# Reading a Nanobody Interface, Edit by Edit

## The target and its site

The target was a bacterial protein annotated as containing a SnoaL-like domain; the sequence used may be one domain of a longer protein.

Target sequence: MTPQQLTQAQLDAYNRHDINAFMDNYAEDVLVRLFPSNQVLFSNSADMATYYAKNRFNLPNLHAQLVERLVQGNIVIDKELVTGLGSEPVSVIAMYEVVGTKIKNVWFIQ

The site combined several surfaces. Strand residues Leu34, Gln39, Val40, Leu41, Phe42, Val90 and Phe108 made a largely greasy face. Helix residues Asp47, Tyr51, Tyr52, Asn55 and Arg56 added aromatic rings and charge, and Leu85, Gly86 and Gln110 lay in loops.

The binder was a nanobody, a single antibody domain that binds mainly through three loops, CDR1 to CDR3. Its residues are numbered sequentially, not by an antibody scheme.

Starting binder: QVQLVESGGGLVRTGGSLRLSCAASGSSLGFLVMKWYRQAPGLQREWIATITVGGSTEYASSVEGRFTGSRENEETVYLYLNNLEPEDTAVYYCEVYSVVSRQYYWGQGTQVTVSS

Co-folded model of the target and the binder:
Amino acid sequence: MTPQQLTQAQLDAYNRHDINAFMDNYAEDVLVRLFPSNQVLFSNSADMATYYAKNRFNLPNLHAQLVERLVQGNIVIDKELVTGLGSEPVSVIAMYEVVGTKIKNVWFIQ
Amino acid sequence: QVQLVESGGGLVRTGGSLRLSCAASGSSLGFLVMKWYRQAPGLQREWIATITVGGSTEYASSVEGRFTGSRENEETVYLYLNNLEPEDTAVYYCEVYSVVSRQYYWGQGTQVTVSS
Repeated sequence: MTPQQLTQAQLDAYNRHDINAFMDNYAEDVLVRLFPSNQVLFSNSADMATYYAKNRFNLPNLHAQLVERLVQGNIVIDKELVTGLGSEPVSVIAMYEVVGTKIKNVWFIQ
Repeated sequence: QVQLVESGGGLVRTGGSLRLSCAASGSSLGFLVMKWYRQAPGLQREWIATITVGGSTEYASSVEGRFTGSRENEETVYLYLNNLEPEDTAVYYCEVYSVVSRQYYWGQGTQVTVSS
């Protein structure tokens, strides 16, 4: 799969609230951080899966609309509008780095 | 808007233990990275612990092995202070960064006093 195909697959799974399909796109040792601080949010897929299953995919109206996508090599940057988290839509920019066949690094832009 | 309330401070003797808690409230539905700082009188705030969204922890060398952080849920973390020394006397603060609001928030702090 191309980097954009992997990133799309995890987005589609997110919108189906399918934790297994979602996590299939991530490396076991995925590192999820903020940018520019580099503060770690998750340092492995197991913790990420637990968090999303309990705190995201339990939300029946959760939806992430892809607004824009930039692709360069193994890097994908998505701007999303997330609804169903709370009373207001949330704008999110995430950067994905694909290594081999999996997403290995994620940064959420501060 | 996120509001943070620290609690669990108090007066303890050298060698004693306390559990601090930090509770976030408000419309924070994002990833909450929660950090503990302390400020002794006349000194600058010192980072002492980080609890990530996934529950992983990191500690300053001054407290490693004595303090243990944990996450109860998305809004609440604890800091277990063990084998306390007079040098641990400080106001303890929690800080959170909300990915949703993209802002940092601080609590008002909880006083820990360690007597000899």

In the starting model, binder Phe31 (CDR1) packed against target Leu41, Phe42, Tyr51, Tyr52 and Phe108. Binder Val53 and Gly54 (CDR2) paired backbone to backbone with target Leu41. In CDR3, Tyr97, Arg102 and Tyr104 met target Gln110, while Val100 sat on Val90. Framework residue Glu74 reached target Tyr51, Asn55 and Arg56.

Structures and outcomes alike are computed: a structure prediction model scored each interface, and nothing was measured. Whether any of these designs really binds is unknown. Each mutant below was built on the running best, the strongest predicted design so far.

## G54S, Y97H and Y104L

Introduced into the running best, G54S, Y97H and Y104L together were predicted to produce a large loss in binding to the target, so the starting design stayed in place. Ser54 only grazed target Leu41, where Gly54 had made a backbone hydrogen bond. His97 and Leu104 lost the contacts their tyrosines had made with Gln110. The whole pose also shifted, and binder Lys35 lost its hydrogen bond to Gln39. The loss may reflect broken pairing at Leu41, though the three edits cannot be separated.

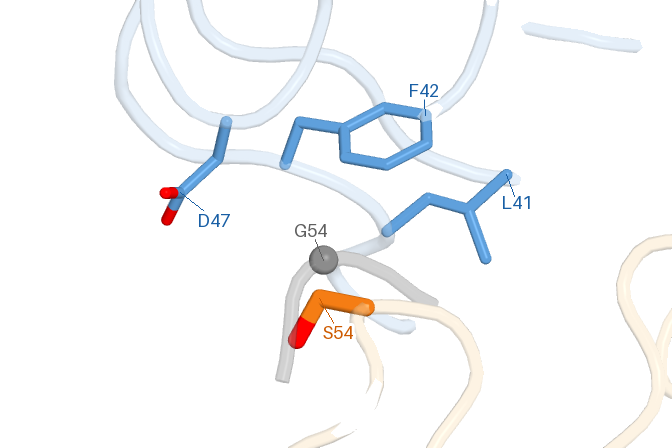
G54S near target Leu41, Phe42 and Asp47, with the old side chain in gray, the new one in orange and the target's residues in blue. These views use one predicted model apiece and draw its polar contacts as dashes; the description keeps to bonds found in a majority of the models.

## S56R, V100I and Y104T

Binding affinity following S56R, V100I and Y104T was predicted to turn out lower, and the running best was kept. Ile100, in CDR3, held Val90 and added target Leu85. Arg56, in CDR2, made only glancing contact, much as the serine had. Thr104 no longer reached Gln110, which Tyr104 had hydrogen-bonded. Losing that polar contact may have outweighed the extra greasy packing.

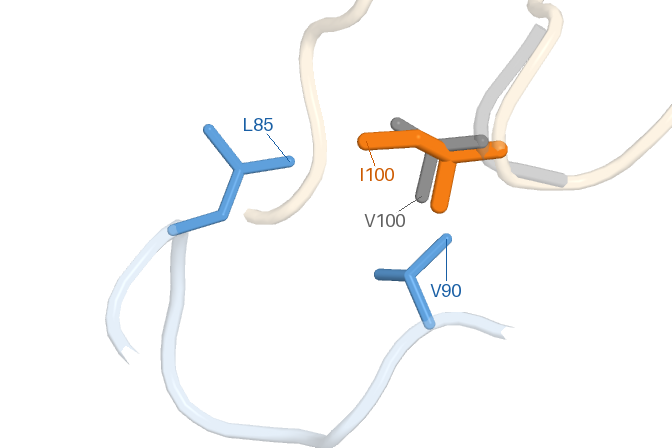
V100I near target Leu85 and Val90.

## V33T, Y97S and R102Y

Engineered into the running best, the V33T, Y97S and R102Y mutations were predicted to loosen binding to the target by a wide margin, and none was carried forward. Before the edits, Val33 (CDR1) packed on target Gln39, Tyr97 on Leu34 and Gln110, and Arg102 on Gln110. The model could not settle on a trustworthy placement for the mutant, so there are no new contacts to interpret, and the cause stays open.

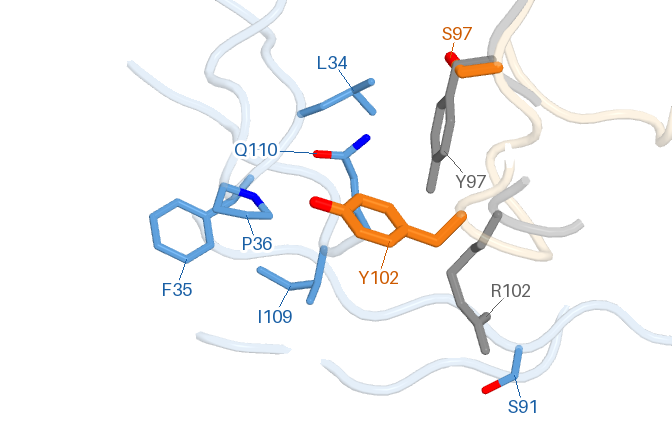
Y97S and R102Y, laid onto the earlier design's pose, near target Leu34, Phe35, Pro36, Ser91, Ile109 and Gln110.

## V100I, R102G and Y104D

Next to the running best, the V100I, R102G and Y104D variant was predicted to bind the target worse, so the starting design remained the reference. Ile100 packed on Val90 just as Val100 had. Gly102 and Asp104, however, both lost touch with Gln110, while binder Val99 picked up target Leu34. A plausible reading is that glycine, having no side chain, could not replace arginine's reach, but Y104D changed in the same step.

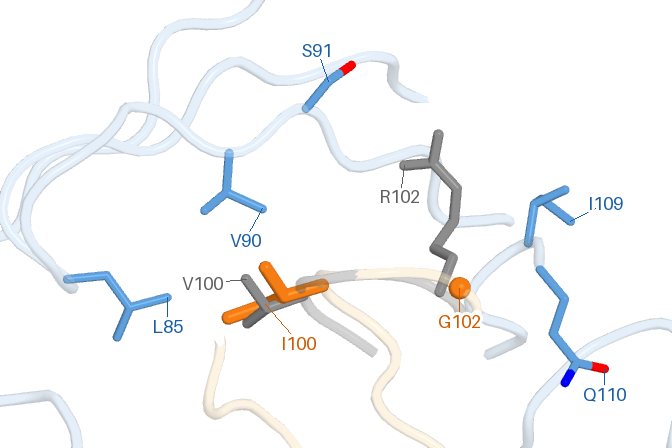
V100I and R102G near target Leu85, Val90, Ser91, Ile109 and Gln110.

## G30D, T52V and R102N

Were the binder to take on G30D, T52V and R102N, the predicted result would be a large loss of binding; the running best did not change. On paper the new contacts looked attractive. Asp30 (CDR1) formed a salt bridge with target Arg56, Val52 (CDR2) packed on Leu41, and Asn102 still packed on Gln110. But Phe31 came away from Leu41, Phe42 and Tyr51, with neighboring Leu32 taking up Leu41 and Tyr51 instead. One new charge pair probably did not repay the displaced aromatic ring.

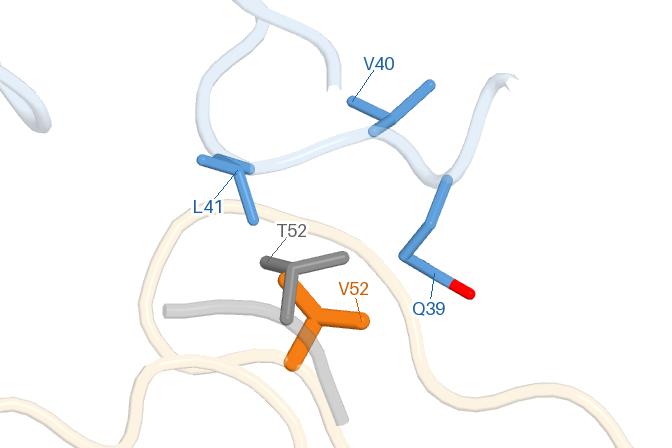
T52V near target Gln39, Val40 and Leu41.

## F31N, G54N and V100Y

Introduced into the running best, F31N, G54N and V100Y were predicted to produce a loss in binding to the target, and the mutant was set aside. Asn31 kept no steady contact where Phe31 had touched five residues. Asn54 gave up the backbone bond to Leu41 and hydrogen-bonded Asp47 instead. Tyr100 did well locally, hydrogen-bonding Arg56 and packing on Leu85 and Val90. Small, polar asparagine is likely a poor substitute for phenylalanine on a greasy, aromatic surface.

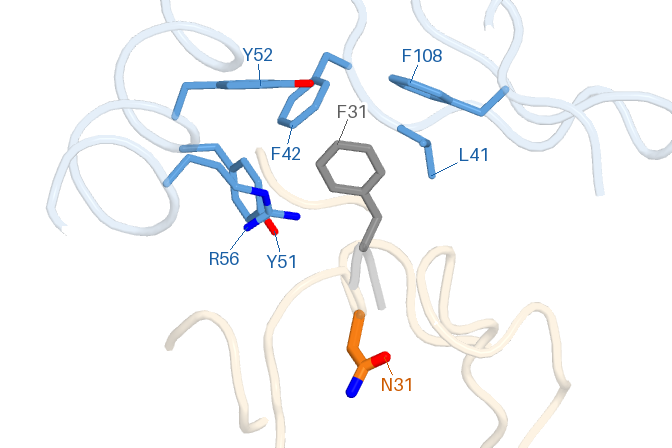
F31N near target Leu41, Phe42, Tyr51, Tyr52, Arg56 and Phe108.

## T52S, S56A, Y97R and R102S

Binding affinity following T52S, S56A, Y97R and R102S was predicted to turn out much lower, leaving the running best untouched. Thr52 and Ser56 had made only light contact from CDR2, whereas Tyr97 and Arg102 had packed on Gln110. As with the V33T mutant, the modelled pose was too uncertain to read, so the contacts cannot say which edit did the harm.

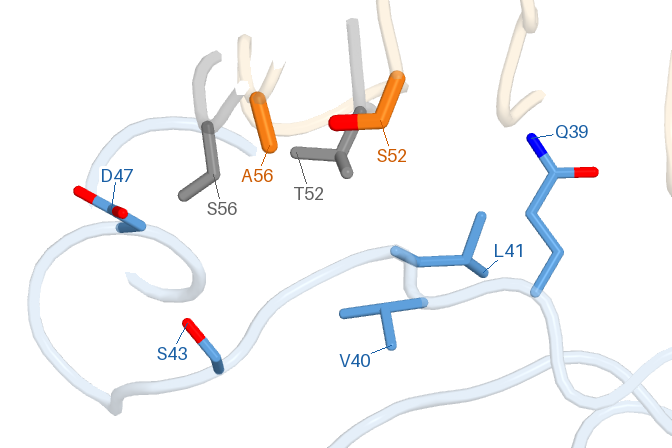
T52S and S56A near target Gln39, Val40, Leu41, Ser43 and Asp47.

## T52N, V53P and V100E

Engineered into the running best, the T52N, V53P and V100E mutations were predicted to roughly preserve binding to the target. With no clear gain, they were not carried forward. Asn52 packed on Val40. Pro53 lost the backbone hydrogen bond to Leu41 but still packed on Leu41, Phe42 and Tyr51, and Glu100 stayed on Val90. The retained packing may have made up for the missing bond.

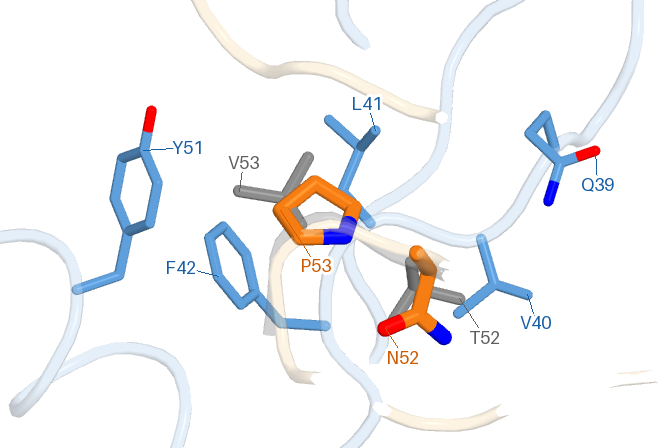
T52N and V53P near target Gln39, Val40, Leu41, Phe42 and Tyr51.

## L29D, K35R and T52W

Next to the running best, the L29D, K35R and T52W variant was predicted to bind the target far worse, and it was dropped. Again the new contacts looked rich: Asp29 made a salt bridge with Arg56, and Trp52 packed on Val40 and Leu41 and hydrogen-bonded Val40's backbone. Arg35 packed on Gln39 but lost lysine's hydrogen bond. The pose shifted, and Phe31 left Leu41, Phe42 and Tyr51. Bulky tryptophan may have forced the loop to move, though L29D could also have contributed.

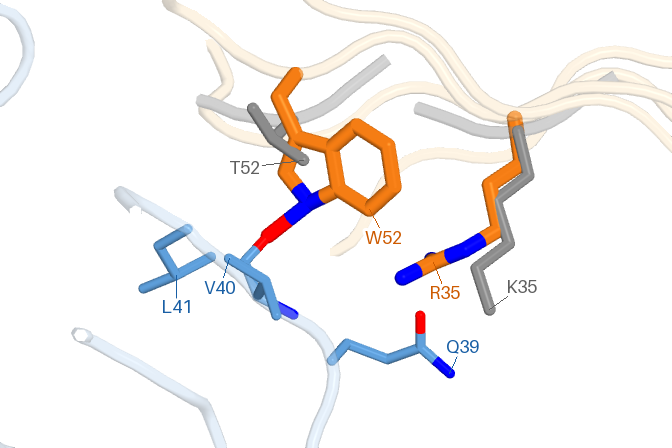
K35R and T52W near target Gln39, Val40 and Leu41.

## L29A, S56P and Y97N

Were the binder to take on L29A, S56P and Y97N, the predicted result would be a large loss of binding, so the starting design still stood. Ala29 and Pro56 made no steady contact, much like the residues they replaced. Asn97 merely brushed Gln110 and lost Leu34. Phe31 was displaced from Leu41, Phe42 and Tyr51 once more. Asparagine lacks tyrosine's ring, which may explain the weaker hold at position 97.

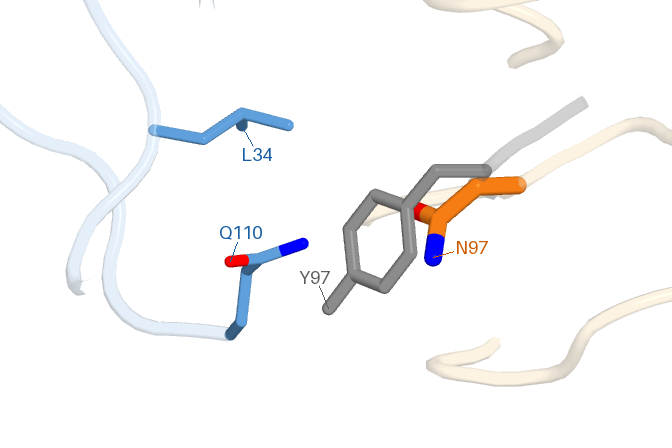
Y97N near target Leu34 and Gln110.

## S28T, V33I and V53P

Introduced into the running best, S28T, V33I and V53P were predicted to produce a gain in binding to the target, and this mutant became the new running best. Ile33 kept Gln39 and added Leu34 and Leu41. Pro53 held its packing on Leu41, Phe42 and Tyr51 without the backbone bond. Thr28 made no steady contact. Tyr97 now hydrogen-bonded Gln110, a role Tyr104 gave up. Isoleucine's larger greasy surface probably suited this strand face, but no mutant tested it alone.

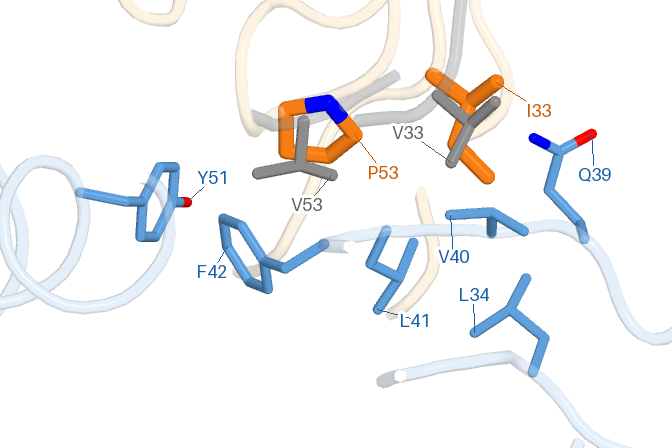
V33I and V53P near target Leu34, Gln39, Val40, Leu41, Phe42 and Tyr51.

## L29F, F31L, P53T and R102Y

Binding affinity following L29F, F31L, P53T and R102Y was predicted to turn out much lower, and the S28T, V33I and V53P design stayed ahead. Phe29 gained packing on Leu85, and Tyr102 hydrogen-bonded the backbone of target Ser91. Leu31, however, kept no steady contact, and Thr53 lost Leu41. Leucine has no aromatic ring to offer Phe42, Tyr51, Tyr52 and Phe108, which could account for part of the drop.

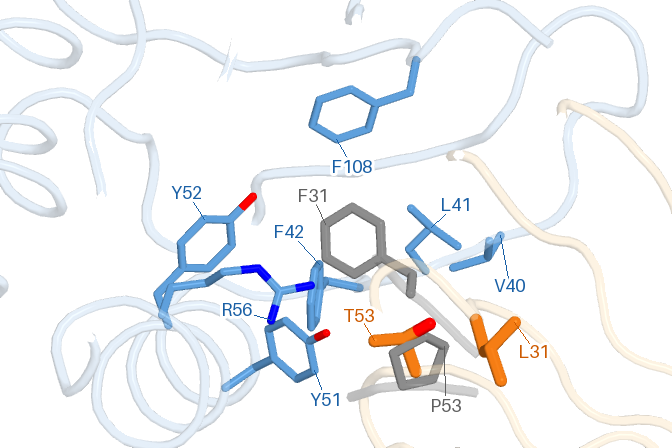
F31L and P53T near target Val40, Leu41, Phe42, Tyr51, Tyr52, Arg56 and Phe108.

## L29S, R102Q and Y104S

Engineered into the running best, the L29S, R102Q and Y104S mutations were predicted to tighten binding to the target, and all three were carried forward. Ser29 packed on Leu85, which Leu29 had only skimmed. Gln102 packed on Gln110 as arginine had. Ser104 made no steady contact, but Tyr104 had already lost its own in this background. Phe31 even let go of Tyr52, so the listed contacts only partly explain the gain.

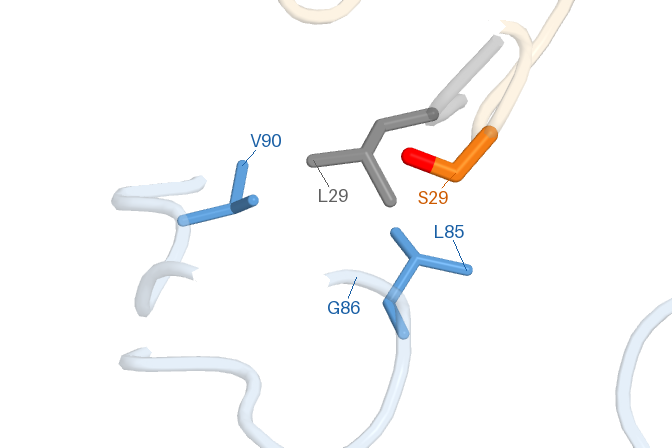
L29S near target Leu85, Gly86 and Val90.

## T57V, S98I, V100E and Q102R

Next to the running best, the T57V, S98I, V100E and Q102R variant was predicted to bind the target better, and it took over as the running best. Glu100 now formed a salt bridge with Arg56 and packed on both Leu85 and Val90. Arg102, restoring the original residue, still packed on Gln110. Val57 and Ile98 made no steady contact. Ser29 hydrogen-bonded Leu85's backbone, and Phe31 regained Tyr52. Opposite charges at Glu100 and Arg56 are a likely contributor, not an isolated cause.

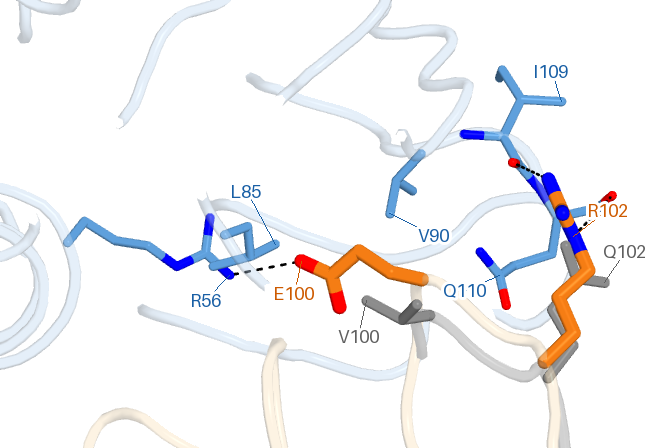
V100E and Q102R near target Arg56, Leu85, Val90, Ile109 and Gln110.

## F31L, I33F and G54S

Were the binder to take on F31L, I33F and G54S, the predicted result would be a large loss of binding, and the running best held. Phe33 widened its packing to Leu34 and Val40. Leu31 lost Tyr52, Arg56 and Phe108, and Ser54 lost the backbone bond to Leu41. Pro53 also slipped off Phe42. The extra ring at position 33 may have come at the expense of fit around it.

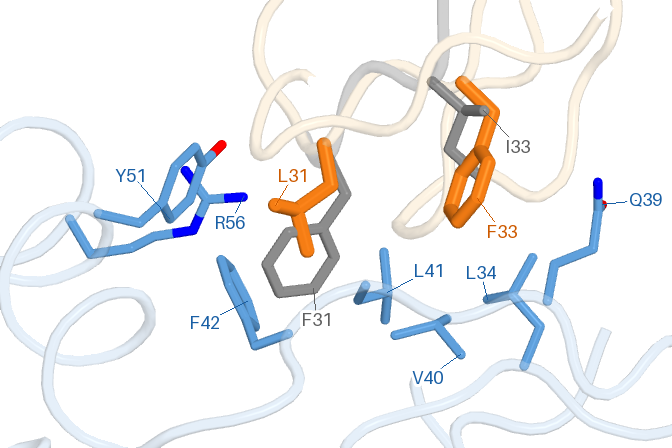
F31L and I33F near target Leu34, Gln39, Val40, Leu41, Phe42, Tyr51 and Arg56.

## P53V, V57T and E100L

Introduced into the running best, P53V, V57T and E100L were predicted to produce a loss in binding to the target, so none was kept. Val53 packed on the same three residues as Pro53, and position 57 stayed out of contact. The clearest change was at Leu100, which kept Val90 but lost Leu85 and the salt bridge with Arg56. Uncharged leucine cannot make that charge pair, a likely part of the loss.

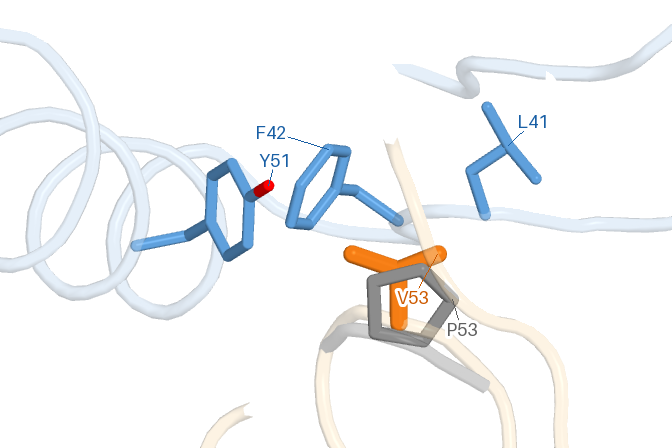
P53V near target Leu41, Phe42 and Tyr51.

## S29Y, P53L, V99F and E100V

Binding affinity following S29Y, P53L, V99F and E100V was predicted to turn out much lower, and the running best was retained. Phe99 packed on Leu34, Leu41 and Phe108, and Tyr29 covered Leu85 and Gly86. Against that, Leu53 kept only Tyr51, Val100 lost the salt bridge, and Phe31 left Leu41 and Phe42. More bulk near the site may have crowded out better-placed contacts.

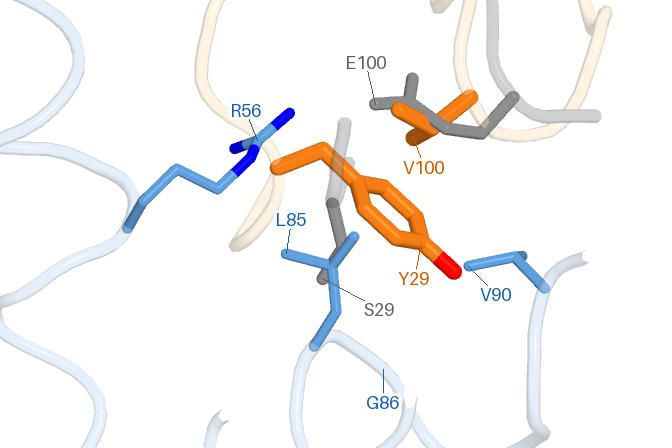
S29Y and E100V near target Arg56, Leu85, Gly86 and Val90.

## S29Y, F31L and R102K

Engineered into the running best, the S29Y, F31L and R102K mutations were predicted to loosen binding to the target, and they were not adopted. Tyr29 packed on Leu85 and Gly86 but lost serine's hydrogen bond to Leu85's backbone. Leu31 kept Phe42, Tyr51 and Phe108 but dropped Leu41, Tyr52 and Arg56. Lys102 still packed on Gln110, so the weakening more likely came from the CDR1 edits.

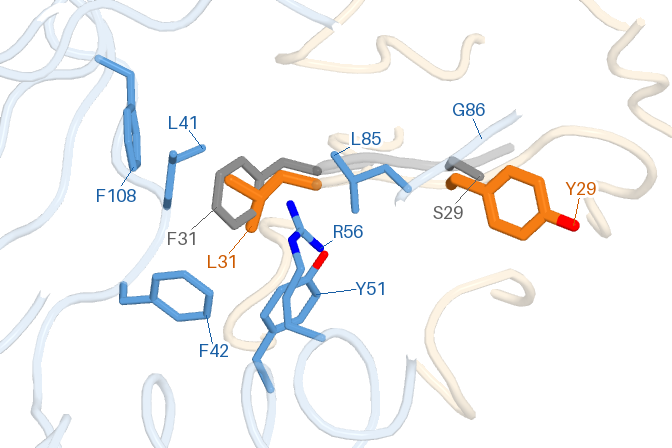
S29Y and F31L near target Leu41, Phe42, Tyr51, Arg56, Leu85, Gly86 and Phe108.

## The final design

The overall best was the mutant that introduced T57V, S98I, V100E and Q102R on top of the earlier gains. It was predicted to bind far better than the starting design, with a confidently modelled interface.

Final binder: QVQLVESGGGLVRTGGSLRLSCAASGSTSGFLIMKWYRQAPGLQREWIATITPGGSVEYASSVEGRFTGSRENEETVYLYLNNLEPEDTAVYYCEVYIVESRQSYWGQGTQVTVSS

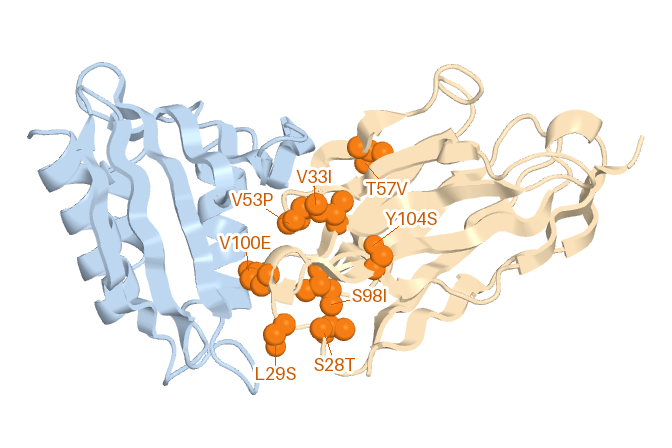
The whole final complex, with the target in pale blue, the binder in pale orange and the side chains that differ from the start as orange spheres.

## What this target wants from a binder

The predictions favor a large aromatic at position 31, where Phe31 spans Leu41, Phe42, Tyr51, Tyr52 and Phe108. Every mutant that replaced it, or pulled it off Leu41 and Phe42, was predicted to be weaker, though always with other edits present.

Beside it, they favor a mid-sized greasy residue at 33, with isoleucine in the best design, and compact proline at 53. Glycine at 54 keeps the backbone bond to Leu41, which both serine and asparagine lost. Serine at 29 suits the edge near Leu85 better than the larger or charged residues tried there.

In CDR3, glutamate at 100 can pair with Arg56 while packing on Leu85 and Val90. Tyr97 is best left alone, since no replacement tried there helped. At 102, a long side chain such as arginine or glutamine serves Gln110. Position 104 tolerated serine once its tyrosine had lost contact.

What to avoid is gaining a contact by disturbing the core. Asp29 and Asp30 each reached Arg56, yet both mutants displaced Phe31 and were predicted to be much weaker. Because edits always came in groups, these remain well-supported guesses, best tested one change at a time.